The target is an XRE family transcriptional regulator from Bacillota, possibly a single domain of the full protein, and the starting design is a helical minibinder of 81 residues. None of the binders described here has been made or assayed; all structures and binding effects are computed.

Target sequence: MIHINVERIRQARGVTKTHMAKKLNLSLQGYRHIASGSVRLDAERLKVIGLILNVNPSTFFDDKLTELVIKEIDSIGSNDSVGQPNKNKKRKPGEG

Starting design: SVSEKDLERLISEYLRDEDDDIVEKELFRAVDKLGISRRSLKRLLMKDLISMGVDEDMARMTAEEFWDAYEKWKAAEAAAQ

In silico complex, binder last:
């Protein structure tokens, strides 16, 4: 499903749903409906989503290409490895 | 027991957290328990959204849609009792 592949790449890029909504000129709920598959994605929105996430929109139509892109992002984007921990940041409120 | 500061924390988590379905329900419960008005909740949501760089018009739309979802959740909770 196209919306699942969009969400997988969004998560791999570390982009919030609020940021996606902002860039797409949607409310947060508007984007959440796209993310859940409740609203069908048109070609114009897929083009913009591809620009936001820095991938060719055709990638979202191909599960294998999506997987390859995610693996590439994970191997490169993991250079900021502290940015995506096991949610342990919540356990140290005294530092924050 | 639930404070306005707790509500602000839940709003921040809702707007930034990947587990937004779980946090959304926690936020609904806090709003309901505190008896927060539509106007006050809108102000709190918009404050956080604007600090995140969201345009005022989109922040207002997001806050209004959240209240609508809260009202639907509240009605569904009442019907289930």

On binder helix 1, Y14 lies against target L28 and R32 and hydrogen-bonds to the latter, while the L15 backbone bonds to target T18. Binder E18, in the next loop, forms a salt bridge with target R10. On helix 2, D20 pairs with target K17 and R32, and E24 pairs with R32 and bonds to Q29. M52 on helix 3 rests on target T18, and the backbone of G53 bonds to target K22. Helix 4 follows the target from N25 to Q29 through M58, M61, T62 and E65.

Each mutant is built from and compared with the reference, the best design so far, and its swaps carry forward only if it becomes the new reference. Swaps always refer to binder residues.

## Mutant 1: T62N

The T62N variant is predicted to engage the target far less strongly than the reference. T62, on helix 4, hydrogen-bonds to the backbone of target L28. Asparagine can also form such bonds, but this mutant has no reliable placement on the target, so contacts cannot explain the loss.

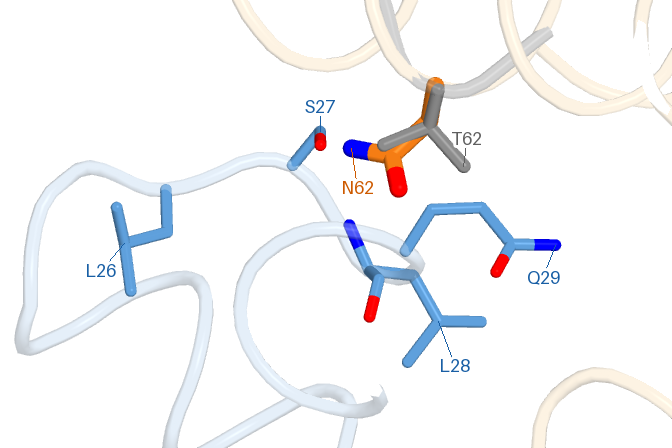
T62N laid onto the reference pose near target L26, S27, L28 and Q29, with the old side chain gray, the new one orange and target residues blue. Only one of the repeated predictions is pictured each time, with dashes for its possible hydrogen bonds; the text counts only contacts that most of the models share.

## Mutant 2: L15M

Flag on L15M: a possible loss of predicted affinity. L15, on helix 1, bonds to target T18 through its backbone, which methionine shares, yet the mutant's pose is uncertain. The branched leucine side chain may help hold that backbone in position.

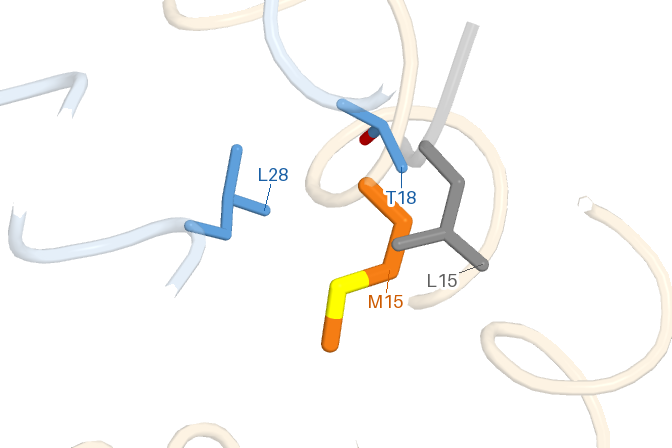
L15M beside target T18 and L28.

## Mutant 3: A69L

The predicted effect of A69L on affinity is beneficial. A69, on helix 4, only grazes target Q29, whereas leucine reaches far enough to rest against it. The added surface contact probably accounts for the gain, and this mutant becomes the reference.

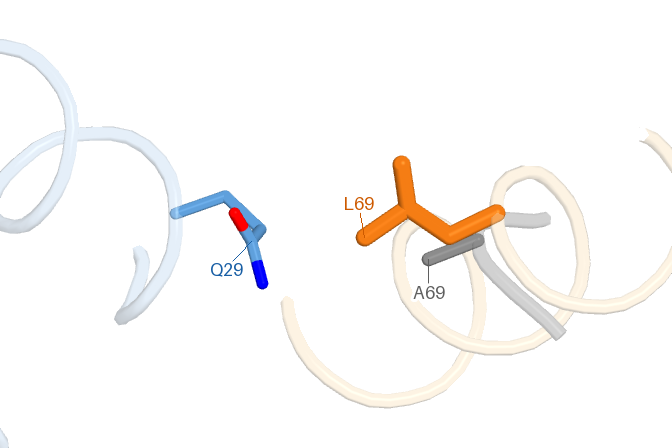
A69L beside target Q29.

## Mutant 4: T62Q

The T62Q variant is expected to bind much more weakly than the reference. T62 both touches target L28 and bonds to its backbone; with glutamine, no dependable complex emerges. The longer side chain may fit poorly so close to the target's main chain.

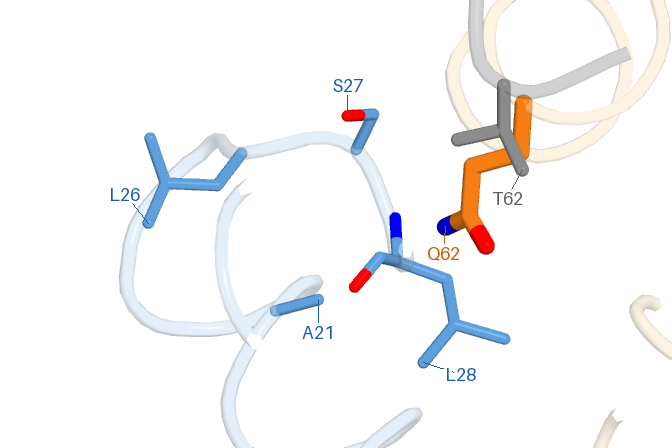
T62Q beside target A21, L26, S27 and L28.

## Mutant 5: L15Y, M58R, M61Q, L69D

L15Y, M58R, M61Q and L69D together are flagged for a possible drop in computed affinity. Besides altering the residue that bonds to target T18, they make helix 4 polar or charged where it covers target N25, L26, S27 and Q29. Lost nonpolar contact is a plausible cause, but the pose is unresolved and no swap is isolated.

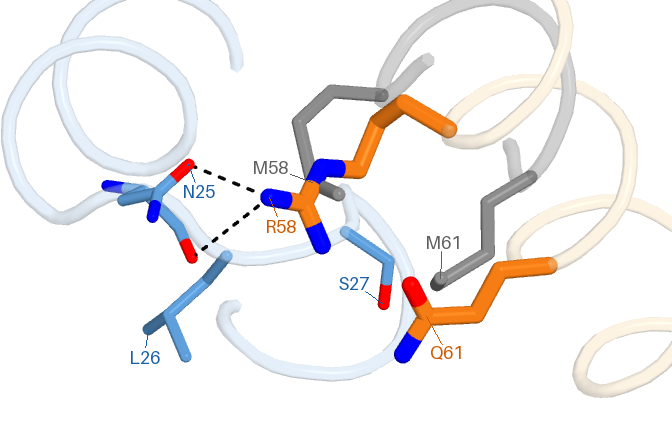
M58R and M61Q beside target N25, L26 and S27.

## Mutant 6: L15I, V54P

The modelled effect of L15I with V54P is strongly detrimental. L15 bonds to target T18, and V54, in a loop, only brushes target T18 and K22. Isoleucine suits helices less well than leucine, and proline restricts the backbone; either might explain why the mutant finds no clear pose.

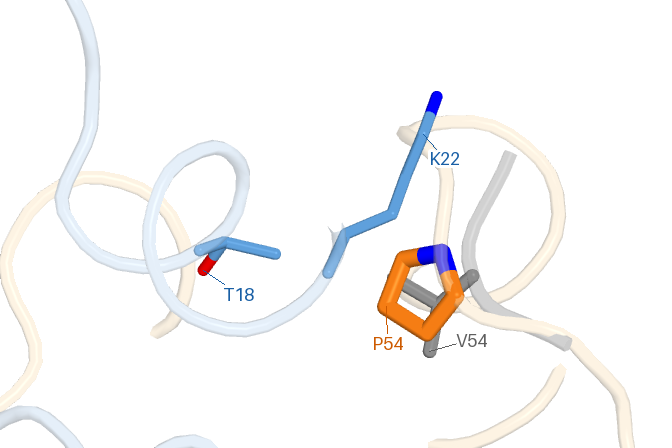
V54P laid onto the reference pose near target T18 and K22.

## Mutant 7: Y14E, D19V

The variant with Y14E and D19V is predicted to hold the target less tightly than the reference. Y14 lies against target L28 and bonds to Q29 and R32, while loop residue D19 has no lasting contact. The new pose is unreliable, and losing the aromatic ring is the likelier, though unproven, cause.

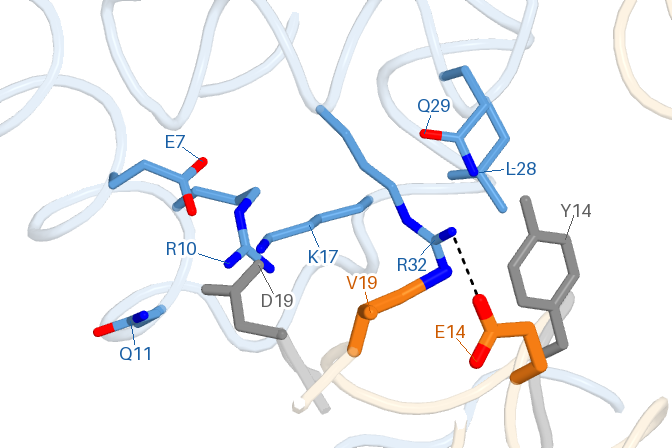
Y14E and D19V near target R10, Q11, K17, L28, Q29 and R32.

## Mutant 8: E24Y

Flag on E24Y: a possible decline in modelled affinity. E24, on helix 2, forms a salt bridge with target R32. Tyrosine leans on that arginine and hydrogen-bonds to it, but the charge pair is gone, as is the bond from binder Y14 to R32. A carboxylate appears to be the better partner.

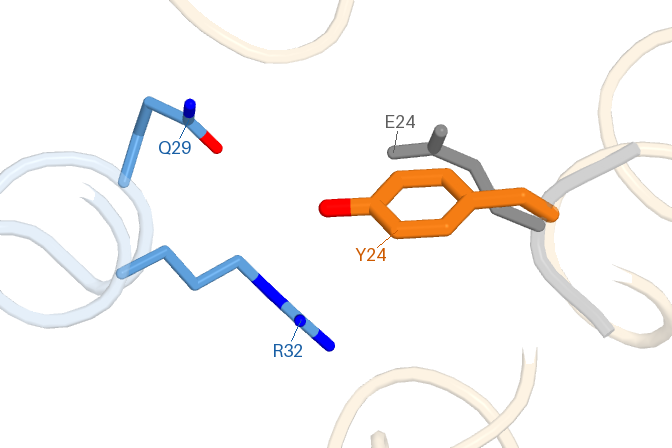
E24Y beside target Q29 and R32.

## Mutant 9: L15N, E24A

For L15N with E24A, the expected effect on affinity is severely detrimental. Alanine cannot keep the salt bridge to target R32, and asparagine, a poor helix former, may unsettle the backbone that bonds to target T18. No trustworthy pose results, and the two effects cannot be separated.

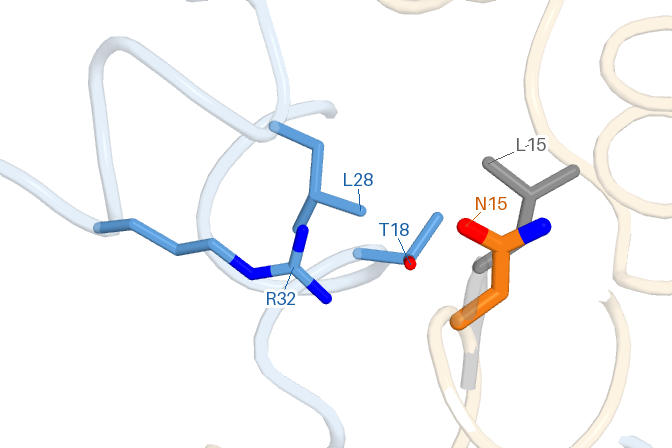
L15N near target T18, L28 and R32.

## Mutant 10: R16W, E24R, D55E, M58R

The variant carrying R16W, E24R, D55E and M58R is computed to bind far more weakly than the reference. R16 and D55 merely skim target T16 and N25, respectively, while M58 covers target N25 and L26. E24R puts a positive charge opposite target R32, and repulsion may contribute to the lack of a settled pose.

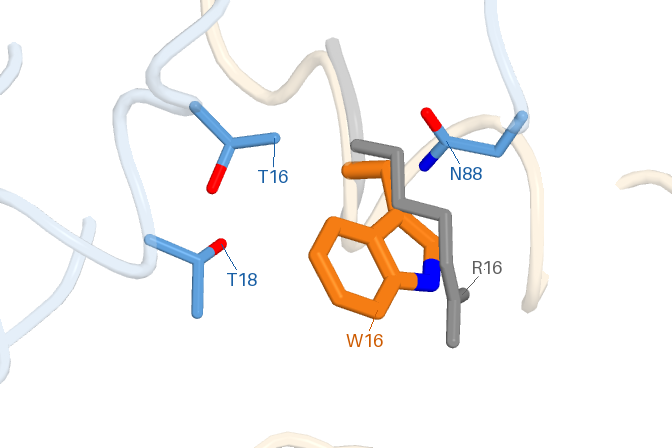
R16W laid onto the reference pose near target T16, T18 and N88.

## Mutant 11: E18V, I22E

E18V and I22E are flagged for a possible gain in predicted affinity. In the reference model, E18 pairs with K89 near the target's C-terminus; valine has no persistent contact, nor does either residue at position 22 on helix 2. The binder shifts, D19 gains a salt bridge with target R10, and L69 loosens from target Q29. The benefit seems indirect and cannot be assigned to either swap. This mutant becomes the reference.

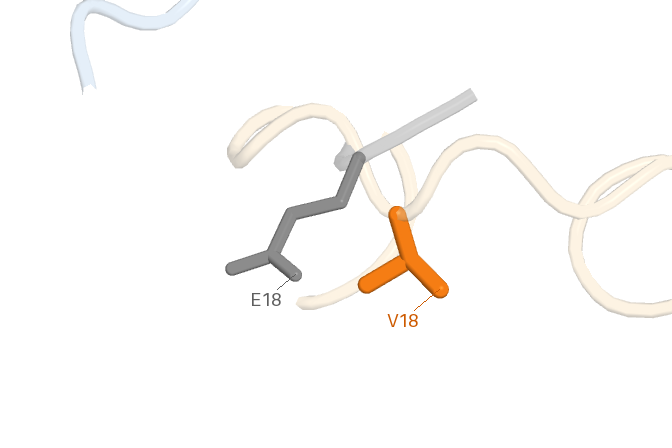
E18V, with the old binder laid onto the new pose and no target residue close enough to be drawn.

## Mutant 12: L49Q, T62V, E65P, L69Y

The joint effect of L49Q, T62V, E65P and L69Y is predicted to be highly detrimental. L49 and L69 touch the target only lightly, but the other swaps remove the side chains that bond to the target L28 backbone and to target S27. Proline may also distort helix 4. The complex cannot be modelled with confidence.

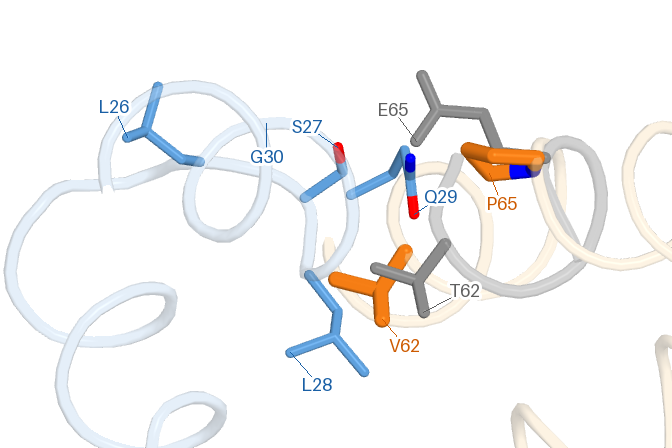
T62V and E65P laid onto the reference pose near target S27, L28 and Q29.

## Mutant 13: L10K, D20G, L27I, T62N

The variant combining L10K, D20G, L27I and T62N is predicted to engage the target far more strongly than the reference, which it replaces. Binder positions 10, 20 and 27 have no stable target contact before or after. N62 keeps the bond to the target L28 backbone and rests on S27 instead of L28. Elsewhere, binder Y14 gains a bond to target Q29, and V18 settles against target Q11 and bonds through its backbone to R10, while D19 loses a salt bridge to target K17.

T62N alone is strongly unfavorable in mutant 1, so its effect appears to depend on the surrounding sequence. Glycine at 20 may let the preceding loop settle, but no single swap can be credited.

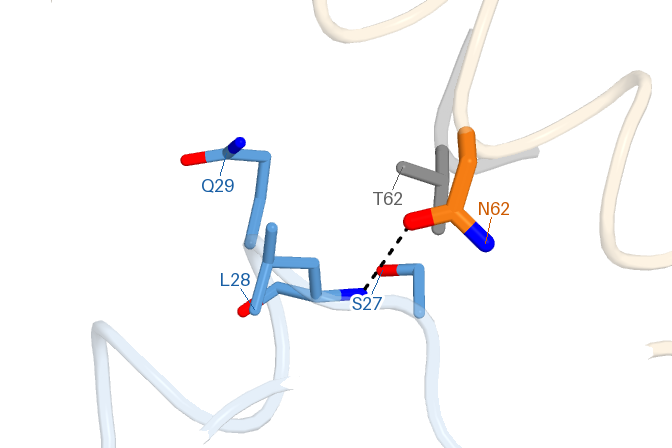
T62N beside target S27, L28 and Q29.

## Mutant 14: V18Y, D19E

Flag on V18Y with D19E: a possible large loss of computed affinity. V18 fits against target Q11 and G14, and D19 pairs with target R10 and bonds to Q11, despite lying near the like-charged target E7. Both replacements are larger and may crowd this loop, although the pose is too uncertain to show it.

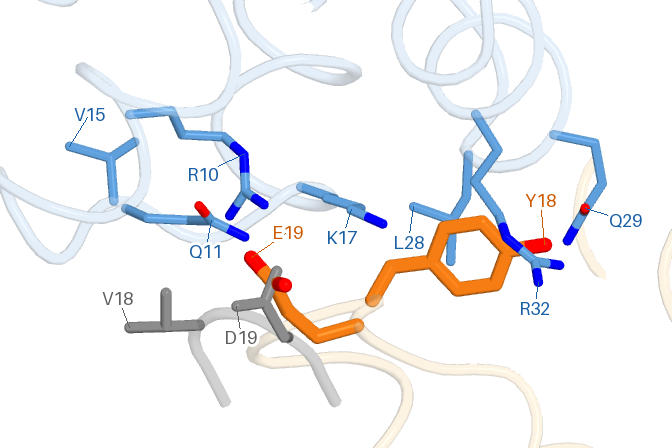
V18Y and D19E laid onto the reference pose near target R10, Q11, V15 and K17.

## Mutant 15: R16H, E65D

The predicted effect of R16H with E65D is sharply detrimental. Histidine brushes target T16 just as arginine does, and D65 retains both the bond to target S27 and the contact with Q29. These unchanged contacts do not explain the loss.

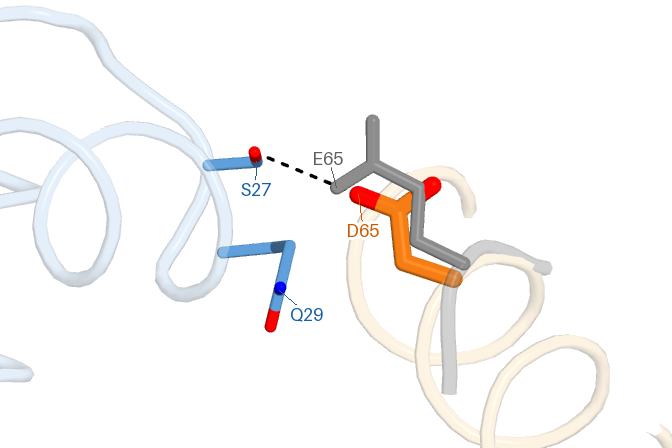
E65D beside target S27 and Q29.

## Mutant 16: L15Q, E24Q

The variant with L15Q and E24Q is expected to bind far less well than the reference. Glutamine at 24 keeps glutamate's size but lacks the charge that pairs with target R32, and at 15 it replaces the leucine whose backbone bonds to target T18. Either could underlie the poorly defined pose.

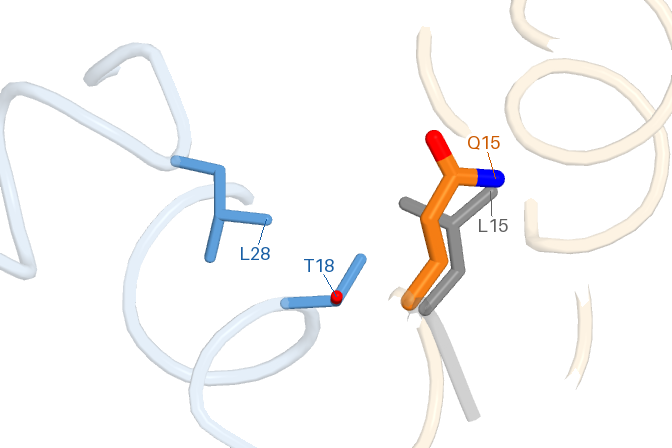
L15Q laid onto the reference pose near target T18 and L28.

## Mutant 17: V18A, E24K, M61F, N62S

V18A, E24K, M61F and N62S are flagged for a possible steep fall in modelled affinity. They trim the side chain against target Q11 and G14, reverse the charge facing target R32, add a ring beside target S27 and shorten the partner of the target L28 backbone. With no credible pose, their contributions remain unknown.

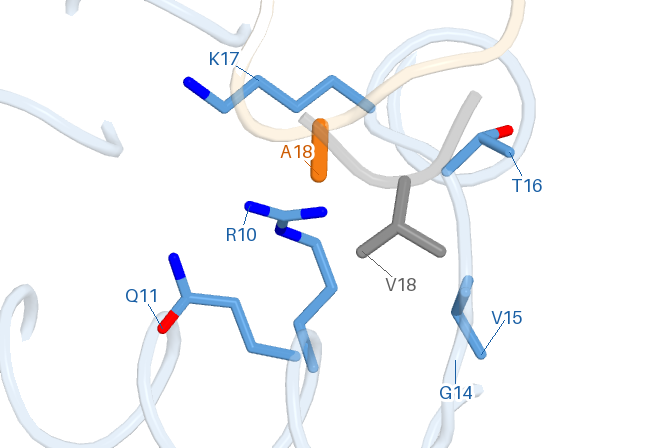
V18A laid onto the reference pose near target R10, Q11 and G14.

## Mutant 18: L15D, E24Q, M58V, N62V

For L15D, E24Q, M58V and N62V together, the computed effect is heavily detrimental. The leucine at target T18 and the charge facing target R32 are both removed. Valine has less reach than M58 toward target L26 and S27, and cannot supply the side-chain bond of N62 to target L28. Any of these may leave the binder without a firm placement.

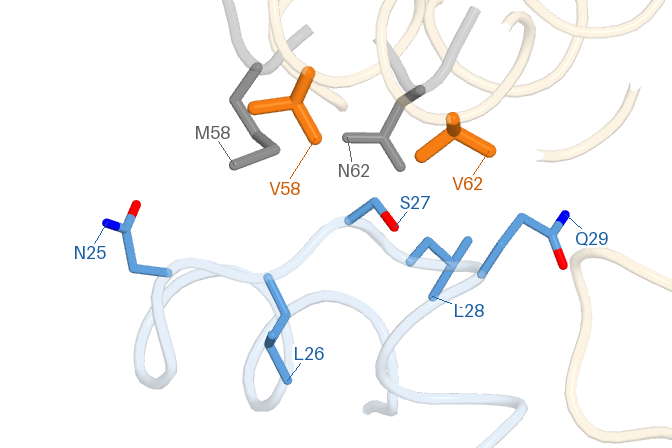
N62V and M58V near target L26, S27 and L28.

## Mutant 19: Y14F, L15D, D19E, L69M

The variant bearing Y14F, L15D, D19E and L69M is predicted to engage the target much less strongly than the reference. Phenylalanine lacks the hydroxyl with which Y14 bonds to target Q29 and R32. The other swaps alter the residues meeting target T18, R10 and Q29, respectively. The pose is again doubtful, and no cause can be singled out.

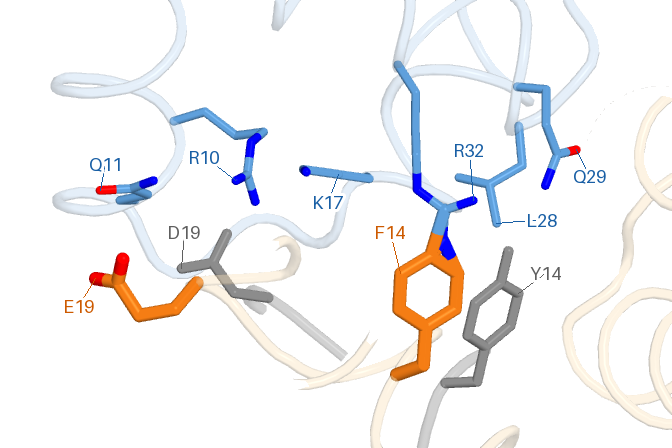
D19E and Y14F near target R10, Q11, L28, Q29 and R32.

## The final design

Mutant 13 is the best design overall, with a confidently modelled interface and predicted binding far stronger than that of the starting design. It carries L10K, E18V, D20G, I22E, L27I, T62N and A69L.

Final sequence: SVSEKDLERKISEYLRDVDGDEVEKEIFRAVDKLGISRRSLKRLLMKDLISMGVDEDMARMNAEEFWDLYEKWKAAEAAAQ

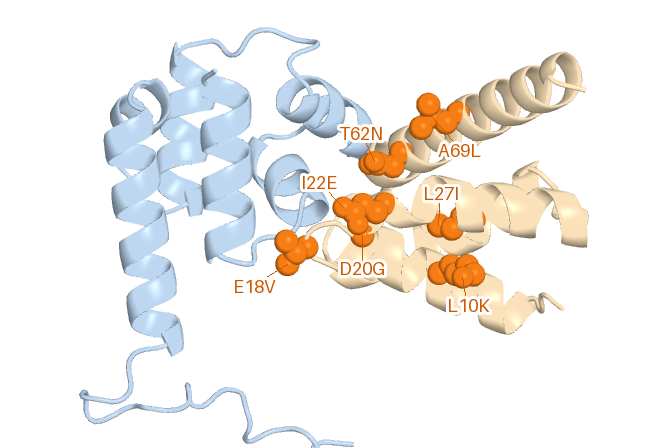
The final complex, with the target pale blue, the binder pale orange and side chains that differ from the start as orange spheres.

## What the target favors

The predictions favor acidic binder residues opposite the target's basic ones: D19 at R10, D21 at K17 and R32, and E24 at R32. Every mutant lacking E24 fares worse, although only E24Y isolates that position. They also favor Y14, whose ring covers target L28 while its hydroxyl reaches Q29 and R32, and leucine at 15, with M52 joining it at target T18. Compact V18 suits the surface at target Q11 and G14.

Along target L26 to Q29, the preferred helix 4 combines nonpolar M58, M61 and L69 with hydrogen bonds from E65 to target S27 and from position 62 to the target L28 backbone. Threonine or asparagine serves at 62, depending on the rest of the binder, and A69L is the only gain traced to a single swap.

The predictions argue against replacing L15, neutralizing or reversing the charge at 24, and placing glutamine at 62. On the weaker evidence of combined swaps, they also disfavor enlarging V18 and D19, and introducing proline at 54 or 65.